Target, an acetyltransferase from Veronia: MQFVPVDLSRHLSLCLGFRKDAYQLSFGHTEGFDEDITKNWYQAISTHPDVGFYLVMNKGECIGQVEFRNALEDHEGVLFGHINLLYLIPEYRHKGLGEQLQQYALNAFKARGCKKATLRFYWNNTGGKKFYQKHGWRPVGHEGPKGQLMELFLDTWPS

Starting minibinder, 63 residues: MRRDFFIVKLASPDGKTRRFLVEFRNGFTLTFNLKIDKGKTDEDDKEYVEKIVEQFGYFFYRR

This is the structural model for those sequences.
Amino acid sequence: MQFVPVDLSRHLSLCLGFRKDAYQLSFGHTEGFDEDITKNWYQAISTHPDVGFYLVMNKGECIGQVEFRNALEDHEGVLFGHINLLYLIPEYRHKGLGEQLQQYALNAFKARGCKKATLRFYWNNTGGKKFYQKHGWRPVGHEGPKGQLMELFLDTWPS
Amino acid sequence: MRRDFFIVKLASPDGKTRRFLVEFRNGFTLTFNLKIDKGKTDEDDKEYVEKIVEQFGYFFYRR
Repeated sequence: MQFVPVDLSRHLSLCLGFRKDAYQLSFGHTEGFDEDITKNWYQAISTHPDVGFYLVMNKGECIGQVEFRNALEDHEGVLFGHINLLYLIPEYRHKGLGEQLQQYALNAFKARGCKKATLRFYWNNTGGKKFYQKHGWRPVGHEGPKGQLMELFLDTWPS
Repeated sequence: MRRDFFIVKLASPDGKTRRFLVEFRNGFTLTFNLKIDKGKTDEDDKEYVEKIVEQFGYFFYRR
């Protein structure tokens, strides 16, 4: 499995398709998915030095996408990373490959000196719930309109 | 009422795009380049940038 930096001049349509499918998985429809907003966000972040934006390649096939933001600071000055997306196409799900996407993001955070990682998901995503609980993610506060904030402390997580 | 970011319009790089700088409270910055469309004002495009940031910029922490 290889992680290839996204090149928006070549990969934009592929990335938008994956993001739309991720939206459908979360909401059961795509009516709220705004392609232009997503495109403009990607264009703004694609060259930022603290953003991870990768295609996931397996034996020459593009099978997924990873998005994260690195080296953020919380209100106490603690460095952390935030995972925006861990995406695999349907035929590669539930085969233990999600752990490799997570490992890649968390290793990038550790390399930048982050002490913790965060992400958000909705509790009604039962597959995501099982995955995050299995890997030691803990909820912070309650689920809001943007989902449940989860955190993982990296000093106890094996690389 | 208080936002975690502010937006400043920058000079256009080519006369065909509107450029906006977004600065978050923690110092993180993004630059957006929007094609100038007939019938869209500076304020229309600024509001669109706000919409993008509200959808995707939610996770930037305050100091």

The site has a helical patch around target I37, T38 and W41, strands carrying R69, H82 and R120, and loops bearing H48 and K146. The binder meets it with its third strand, its helix and its C-terminal loop. Every structure and binding call here is predicted, with nothing measured. Each mutant carries a binder substitution and is compared with the baseline, the best design so far.

## Mutant 1: F59Q

Predicted affinity for F59Q comes back about flat. In the binder's terminal loop, F59 lies against target R69, H82 and R120, while glutamine keeps only R69. The ring's extra contacts seem to count for little here, and the baseline stands.

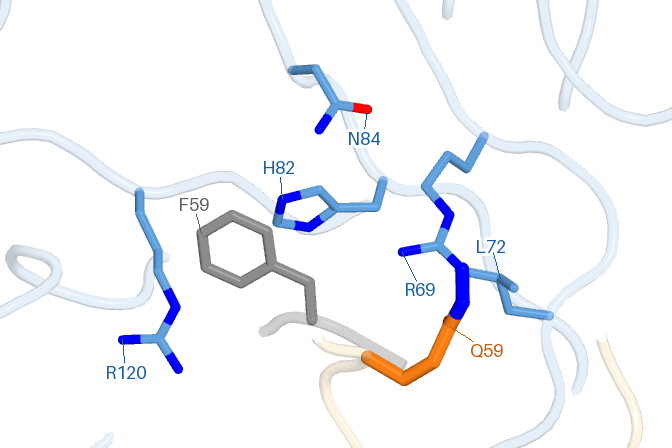
F59Q near target R69, H82 and R120, with the old side chain gray, the new one orange and target residues blue. Dashes in these pictures mark polar contacts in a single prediction; the text goes by what most predictions agree on, which may be fewer bonds.

## Mutant 2: Y58F

Given Y58F, the model expects improved binding, so this becomes the baseline. Either ring at this loop position rests on target R120 and K146, suggesting that the hydroxyl is unnecessary. Elsewhere, binder F32 picks up target N40, and binder K51 loses its packing on target I37.

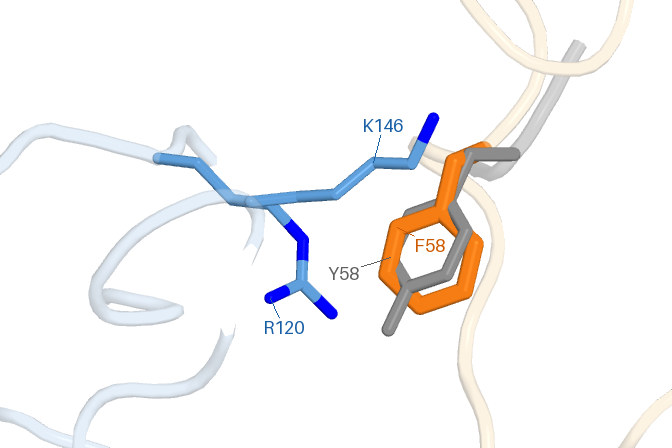
Y58F beside target R120 and K146.

## Mutant 3: L30Y

According to the model, L30Y sharply decreases binding. Leucine on the third strand nestles against target W41 and I45, whereas the tyrosine mutant has no reliable docked position. A longer, rigid ring with a polar tip probably fits this hydrophobic spot poorly. L30 stays.

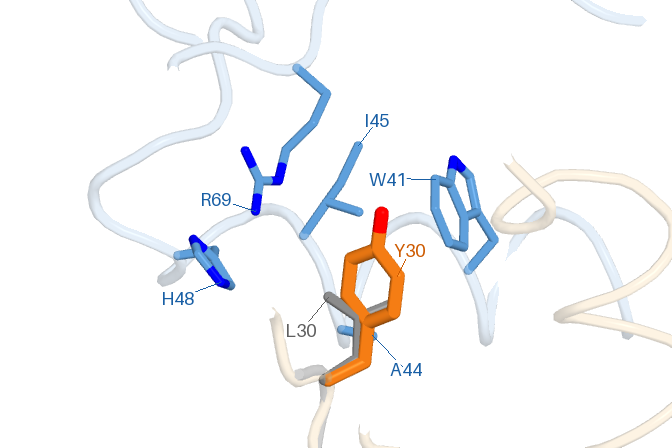
L30Y among target W41, A44, I45 and H48.

## Mutant 4: F56I

Introducing F56I lowers predicted affinity. From the binder helix, F56 reaches target R19, I37, T38 and W41, but the shorter, branched isoleucine retains only W41. The binder shifts, and its Y48 loses a hydrogen bond to the backbone of target D36. The substitution is dropped.

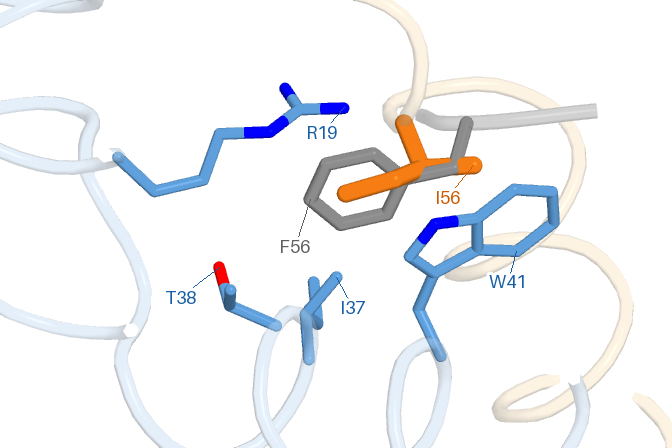
F56I with target R19, I37, T38 and W41.

## Mutant 5: F56L

F56L is predicted to be unfavorable for binding and is also dropped. Leucine holds on to target I37, T38 and W41 but misses target R19, and the binder again moves. With both aliphatic replacements losing ground, this spot seems to want the reach and flat face of a ring.

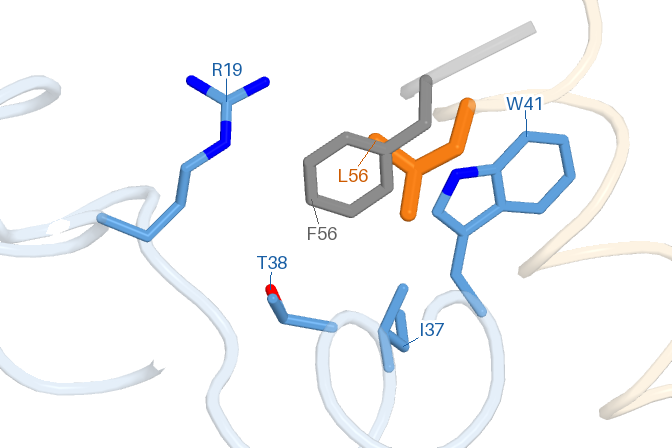
F56L against target R19, I37, T38 and W41.

## Mutant 6: R63T

For R63T, the affinity prediction is essentially level, leaving the baseline in place. The binder's last residue only grazes target H75, whether arginine or threonine. Its salt bridge to target E73 in the starting design is already absent from the baseline, so there is probably little to lose.

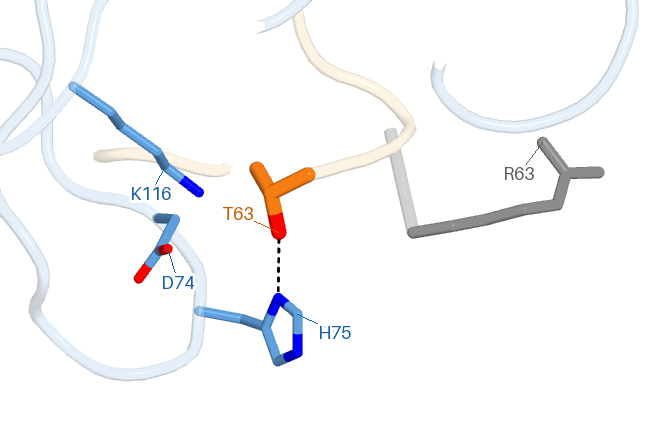
R63T near target D74, H75 and K116, with the old binder overlaid on the new pose.

## Mutant 7: Q55L

With Q55L, expected binding is diminished, so Q55 stays. Both side chains at this helix position lean on target I37. Leucine might look like the natural partner for isoleucine, but the binder shifts and its Y48 stops packing against target D36.

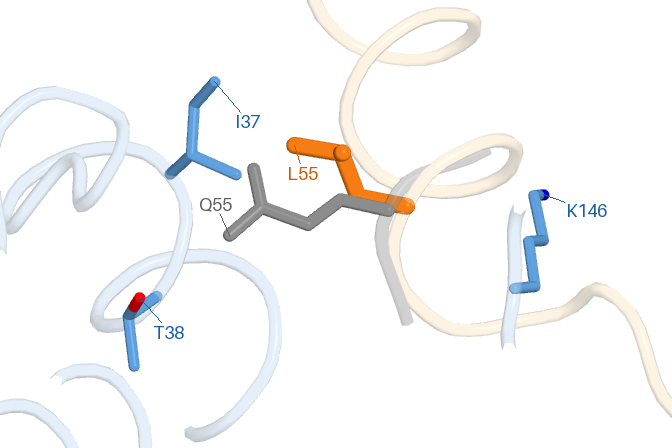
Q55L near target I37, T38 and K146.

## Mutant 8: Q55H

The model has Q55H decreasing binding too, and it is set aside. Histidine still contacts target I37, as binder K51 now does, so the contacts don't explain the loss. Glutamine's combination of flexibility and polarity may suit this position better than either replacement.

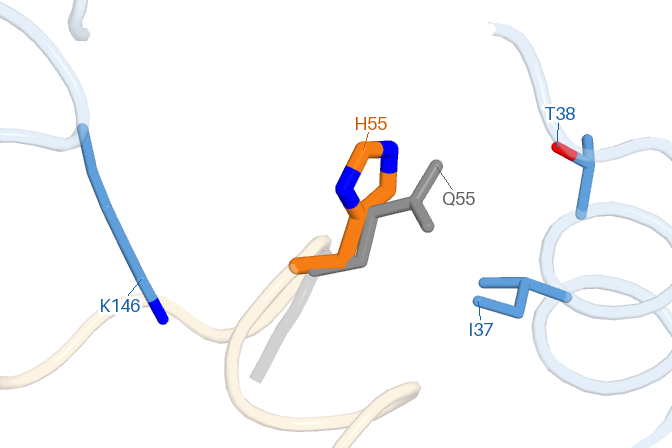
Q55H near target I37, T38 and K146.

## Mutant 9: K51I

Putting K51I into the binder greatly reduces predicted affinity. Lysine only brushes target I37, yet the mutant yields no trustworthy complex. That light contact can't account for the drop, though a beta-branched residue might disturb the helix or its seating. K51 is retained.

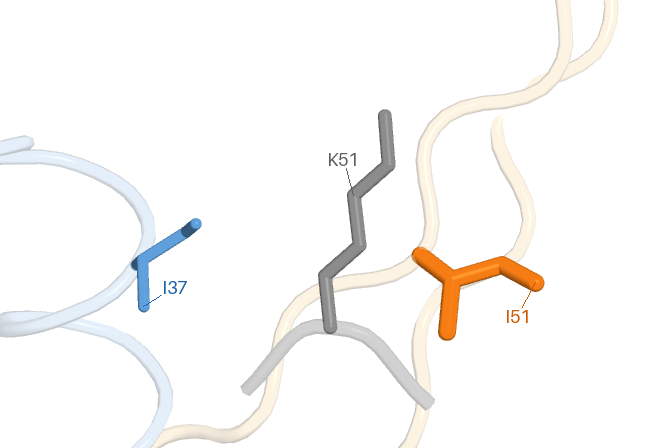
K51I by target I37, with the mutant overlaid on the earlier design's pose.

## Mutant 10: E54G

E54G is roughly neutral for predicted binding and isn't kept. This helix position hydrogen-bonds to target K146 through its backbone, which glycine can do as well. Elsewhere, binder Y48 lets go of target D36, while binder N26 and L30 gain target E73 and H48, respectively.

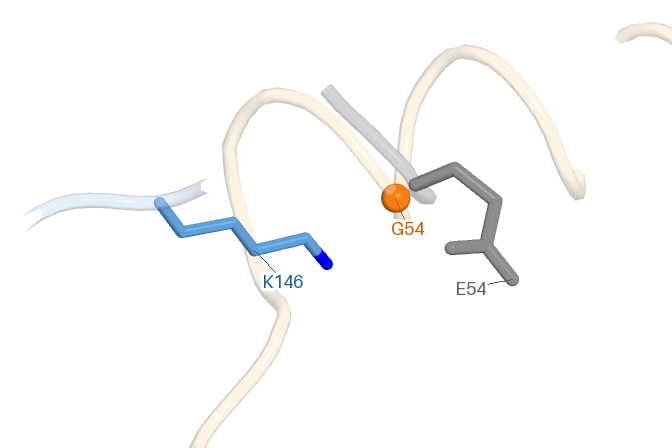
E54G next to target K146.

## Mutant 11: F56Y

Predicted affinity goes up with F56Y, making it the new baseline. Tyrosine preserves the packing on target R19, I37, T38 and W41, and adds a hydrogen bond to T38 plus a backbone hydrogen bond with target N84. The likely advantage is that it keeps the ring that isoleucine and leucine lack while offering a polar partner to the threonine.

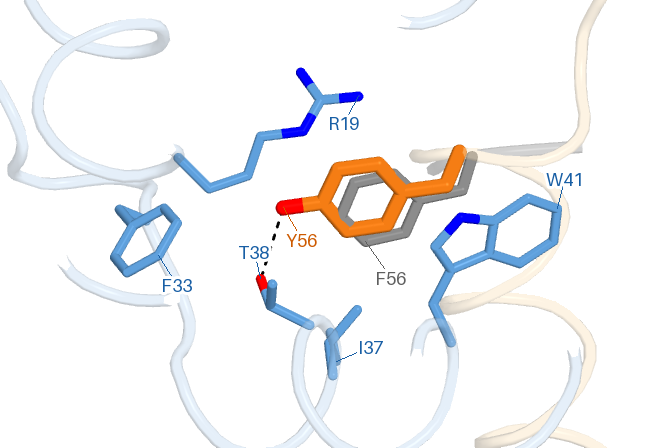
F56Y among target R19, F33, I37, T38 and W41.

## Mutant 12: Y61P

Given Y61P, the model expects largely unaltered binding. Tyrosine in the terminal loop skims target R120 and L149, and proline settles against L149. Binder N26 gains a hydrogen bond to the backbone of target E73, and binder F60 reaches target H75. The loop appears accommodating, but the baseline stands.

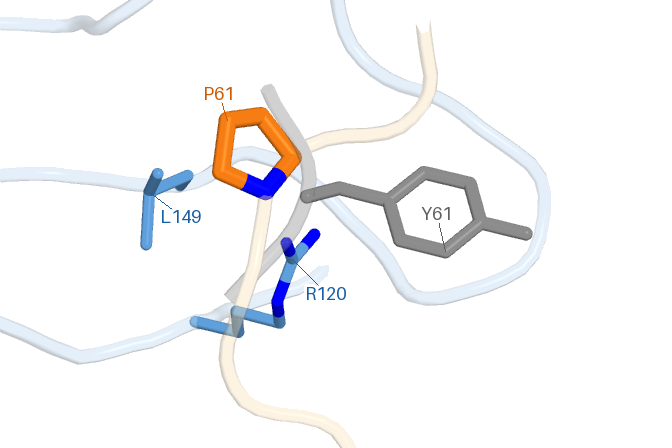
Y61P near target R120 and L149.

## Mutant 13: R19Q

In the model, R19Q leaves binding about where it was, so it isn't adopted. This is the binder's own R19, on its second strand, and neither residue there makes lasting contact with the target. Some terminal loop contacts rearrange, with no apparent net benefit.

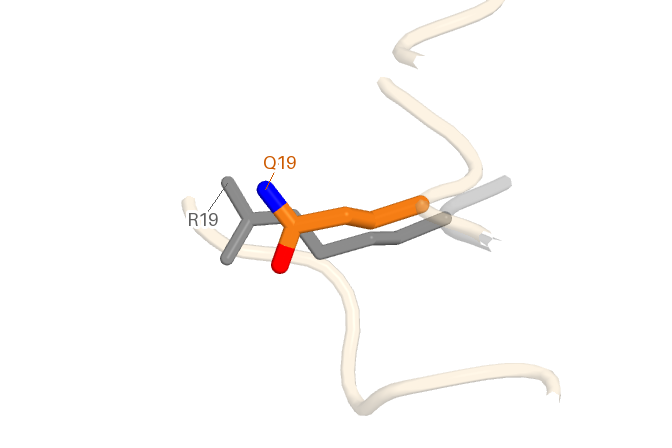
R19Q on the binder, with no target residue close enough to draw.

## Mutant 14: Y48W

Introducing Y48W leaves predicted affinity nearly unchanged. From the helix, tyrosine packs against target D36 and I37 and hydrogen-bonds to their backbone. Tryptophan keeps the packing but bonds to target N40 instead, while the binder shifts and its F58 and F59 shed contacts. It looks like an even trade, and Y48 stays.

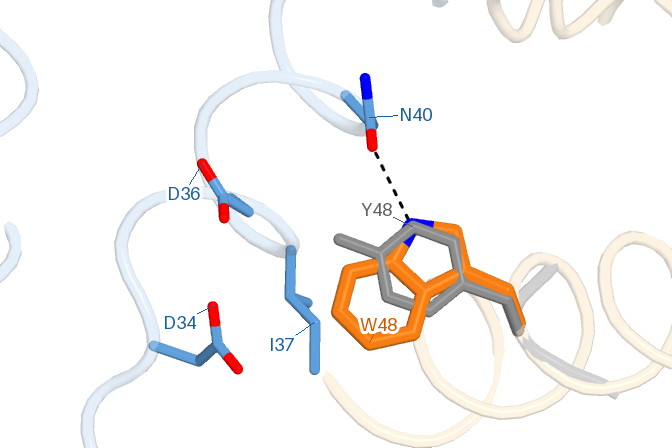
Y48W with target D34, D36, I37 and N40.

## Mutant 15: N26S

N26S is computed to be unfavorable for binding and is discarded. Asparagine in this loop lightly touches target L72, E73 and F80, and the shorter serine misses F80. Binder F59 also comes off target R69 and L72, although binder F60 picks up R69. N26 may help position the terminal loop.

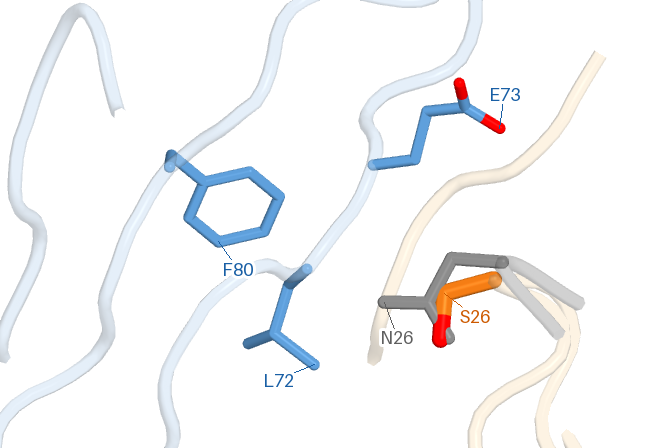
N26S near target L72, E73 and F80.

## Mutant 16: F60Y

The predicted affinity of F60Y is about even with the baseline, which stands. Phenylalanine makes glancing contact with target R120 and L149, whereas tyrosine lies on target F80. Changing partners so cheaply suggests that this loop position is no anchor.

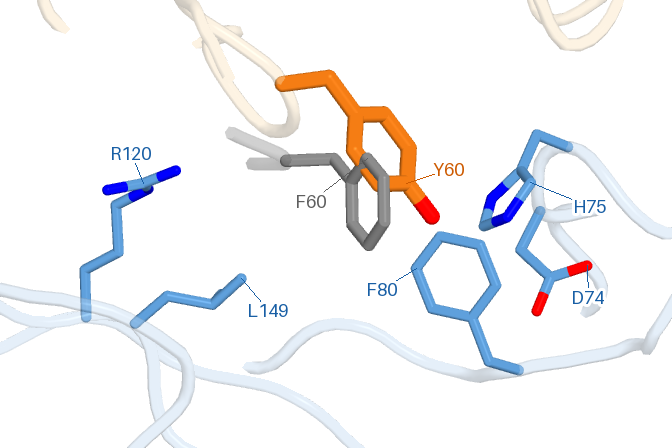
F60Y amid target H75, F80, R120 and L149.

## Mutant 17: F28M

With F28M, the model expects much weaker binding, so F28 stays. On the third strand, the ring sits among target H48, V51, R69 and L72, and methionine keeps only H48 and R69. Binder Y56 also loses its backbone bond with target N84, and binder F59 leaves target L72. A slender, flexible chain apparently can't fill this space or brace the surrounding interface.

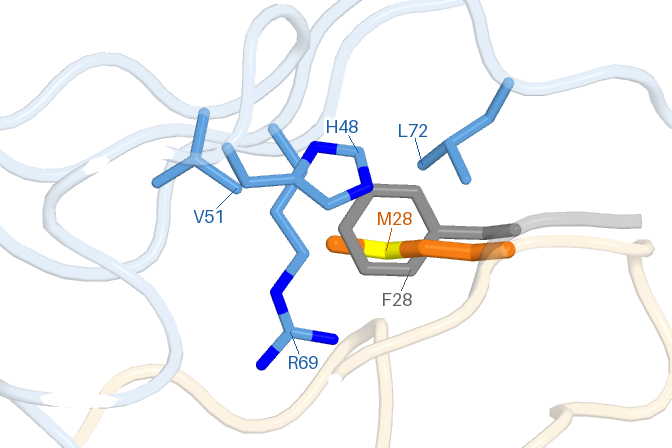
F28M among target H48, V51, R69 and L72.

## Mutant 18: F58I

According to the model, F58I increases binding, and it becomes the baseline. Phenylalanine rests on target R120 and K146, while isoleucine merely brushes target R69, H82 and R120, and binder Y61 gains target P145. The contacts don't clearly explain the gain. Since tyrosine to phenylalanine also helps, a smaller nonpolar side chain may let the loop settle better.

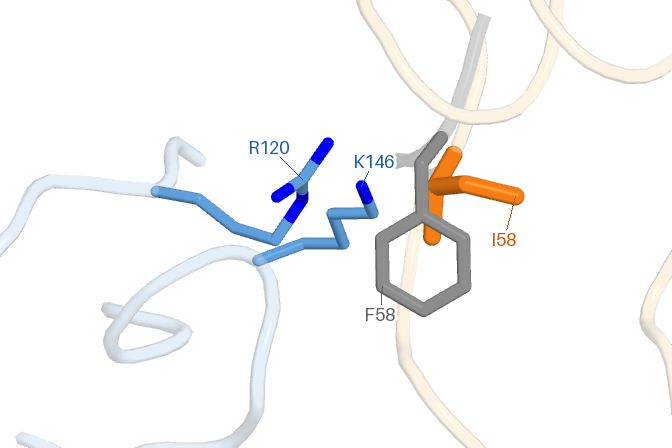
F58I beside target R120 and K146.

## The resulting design

The best design overall is F56Y/Y58I relative to the start, with position 58 reached by way of phenylalanine. It is predicted to bind far better than the starting design, and its interface is modelled with confidence.

Final sequence: MRRDFFIVKLASPDGKTRRFLVEFRNGFTLTFNLKIDKGKTDEDDKEYVEKIVEQYGIFFYRR

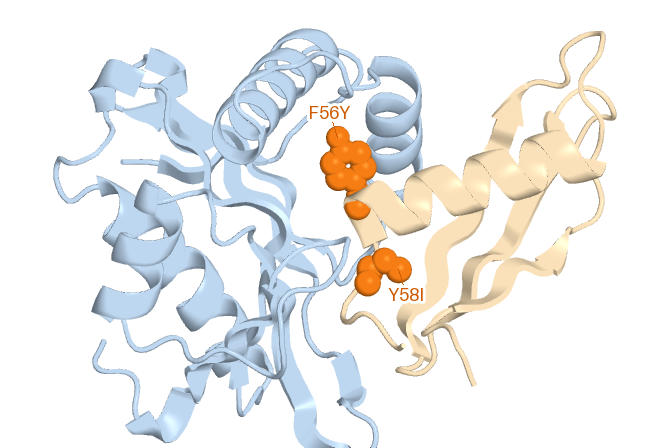
The whole final complex, with the target pale blue, the binder pale orange and side chains that differ from the start as orange spheres.

## What this target wants

The predictions favor aromatic anchors at binder positions 28 and 56: phenylalanine among target H48, V51, R69 and L72, and tyrosine against target I37 and W41, hydrogen-bonded to T38. Between these patches, binder L30 covers target W41, A44 and I45. Binder F32 and I52 also pack around target W41, and the backbones of binder T29 and G57 bond with target H48 and R69, respectively, though none of these positions is varied.

Elsewhere on the binder, the predictions prefer a compact hydrophobe at 58, accept tyrosine or tryptophan at 48, and favor keeping N26, K51 and Q55. Positions 19, 54, 59, 60, 61 and 63 each tolerate the substitution tried. The changes to avoid, going by predicted binding, are losing the ring at 28 or 56, putting tyrosine at 30, and making 51 or 55 hydrophobic just because target I37 is nearby.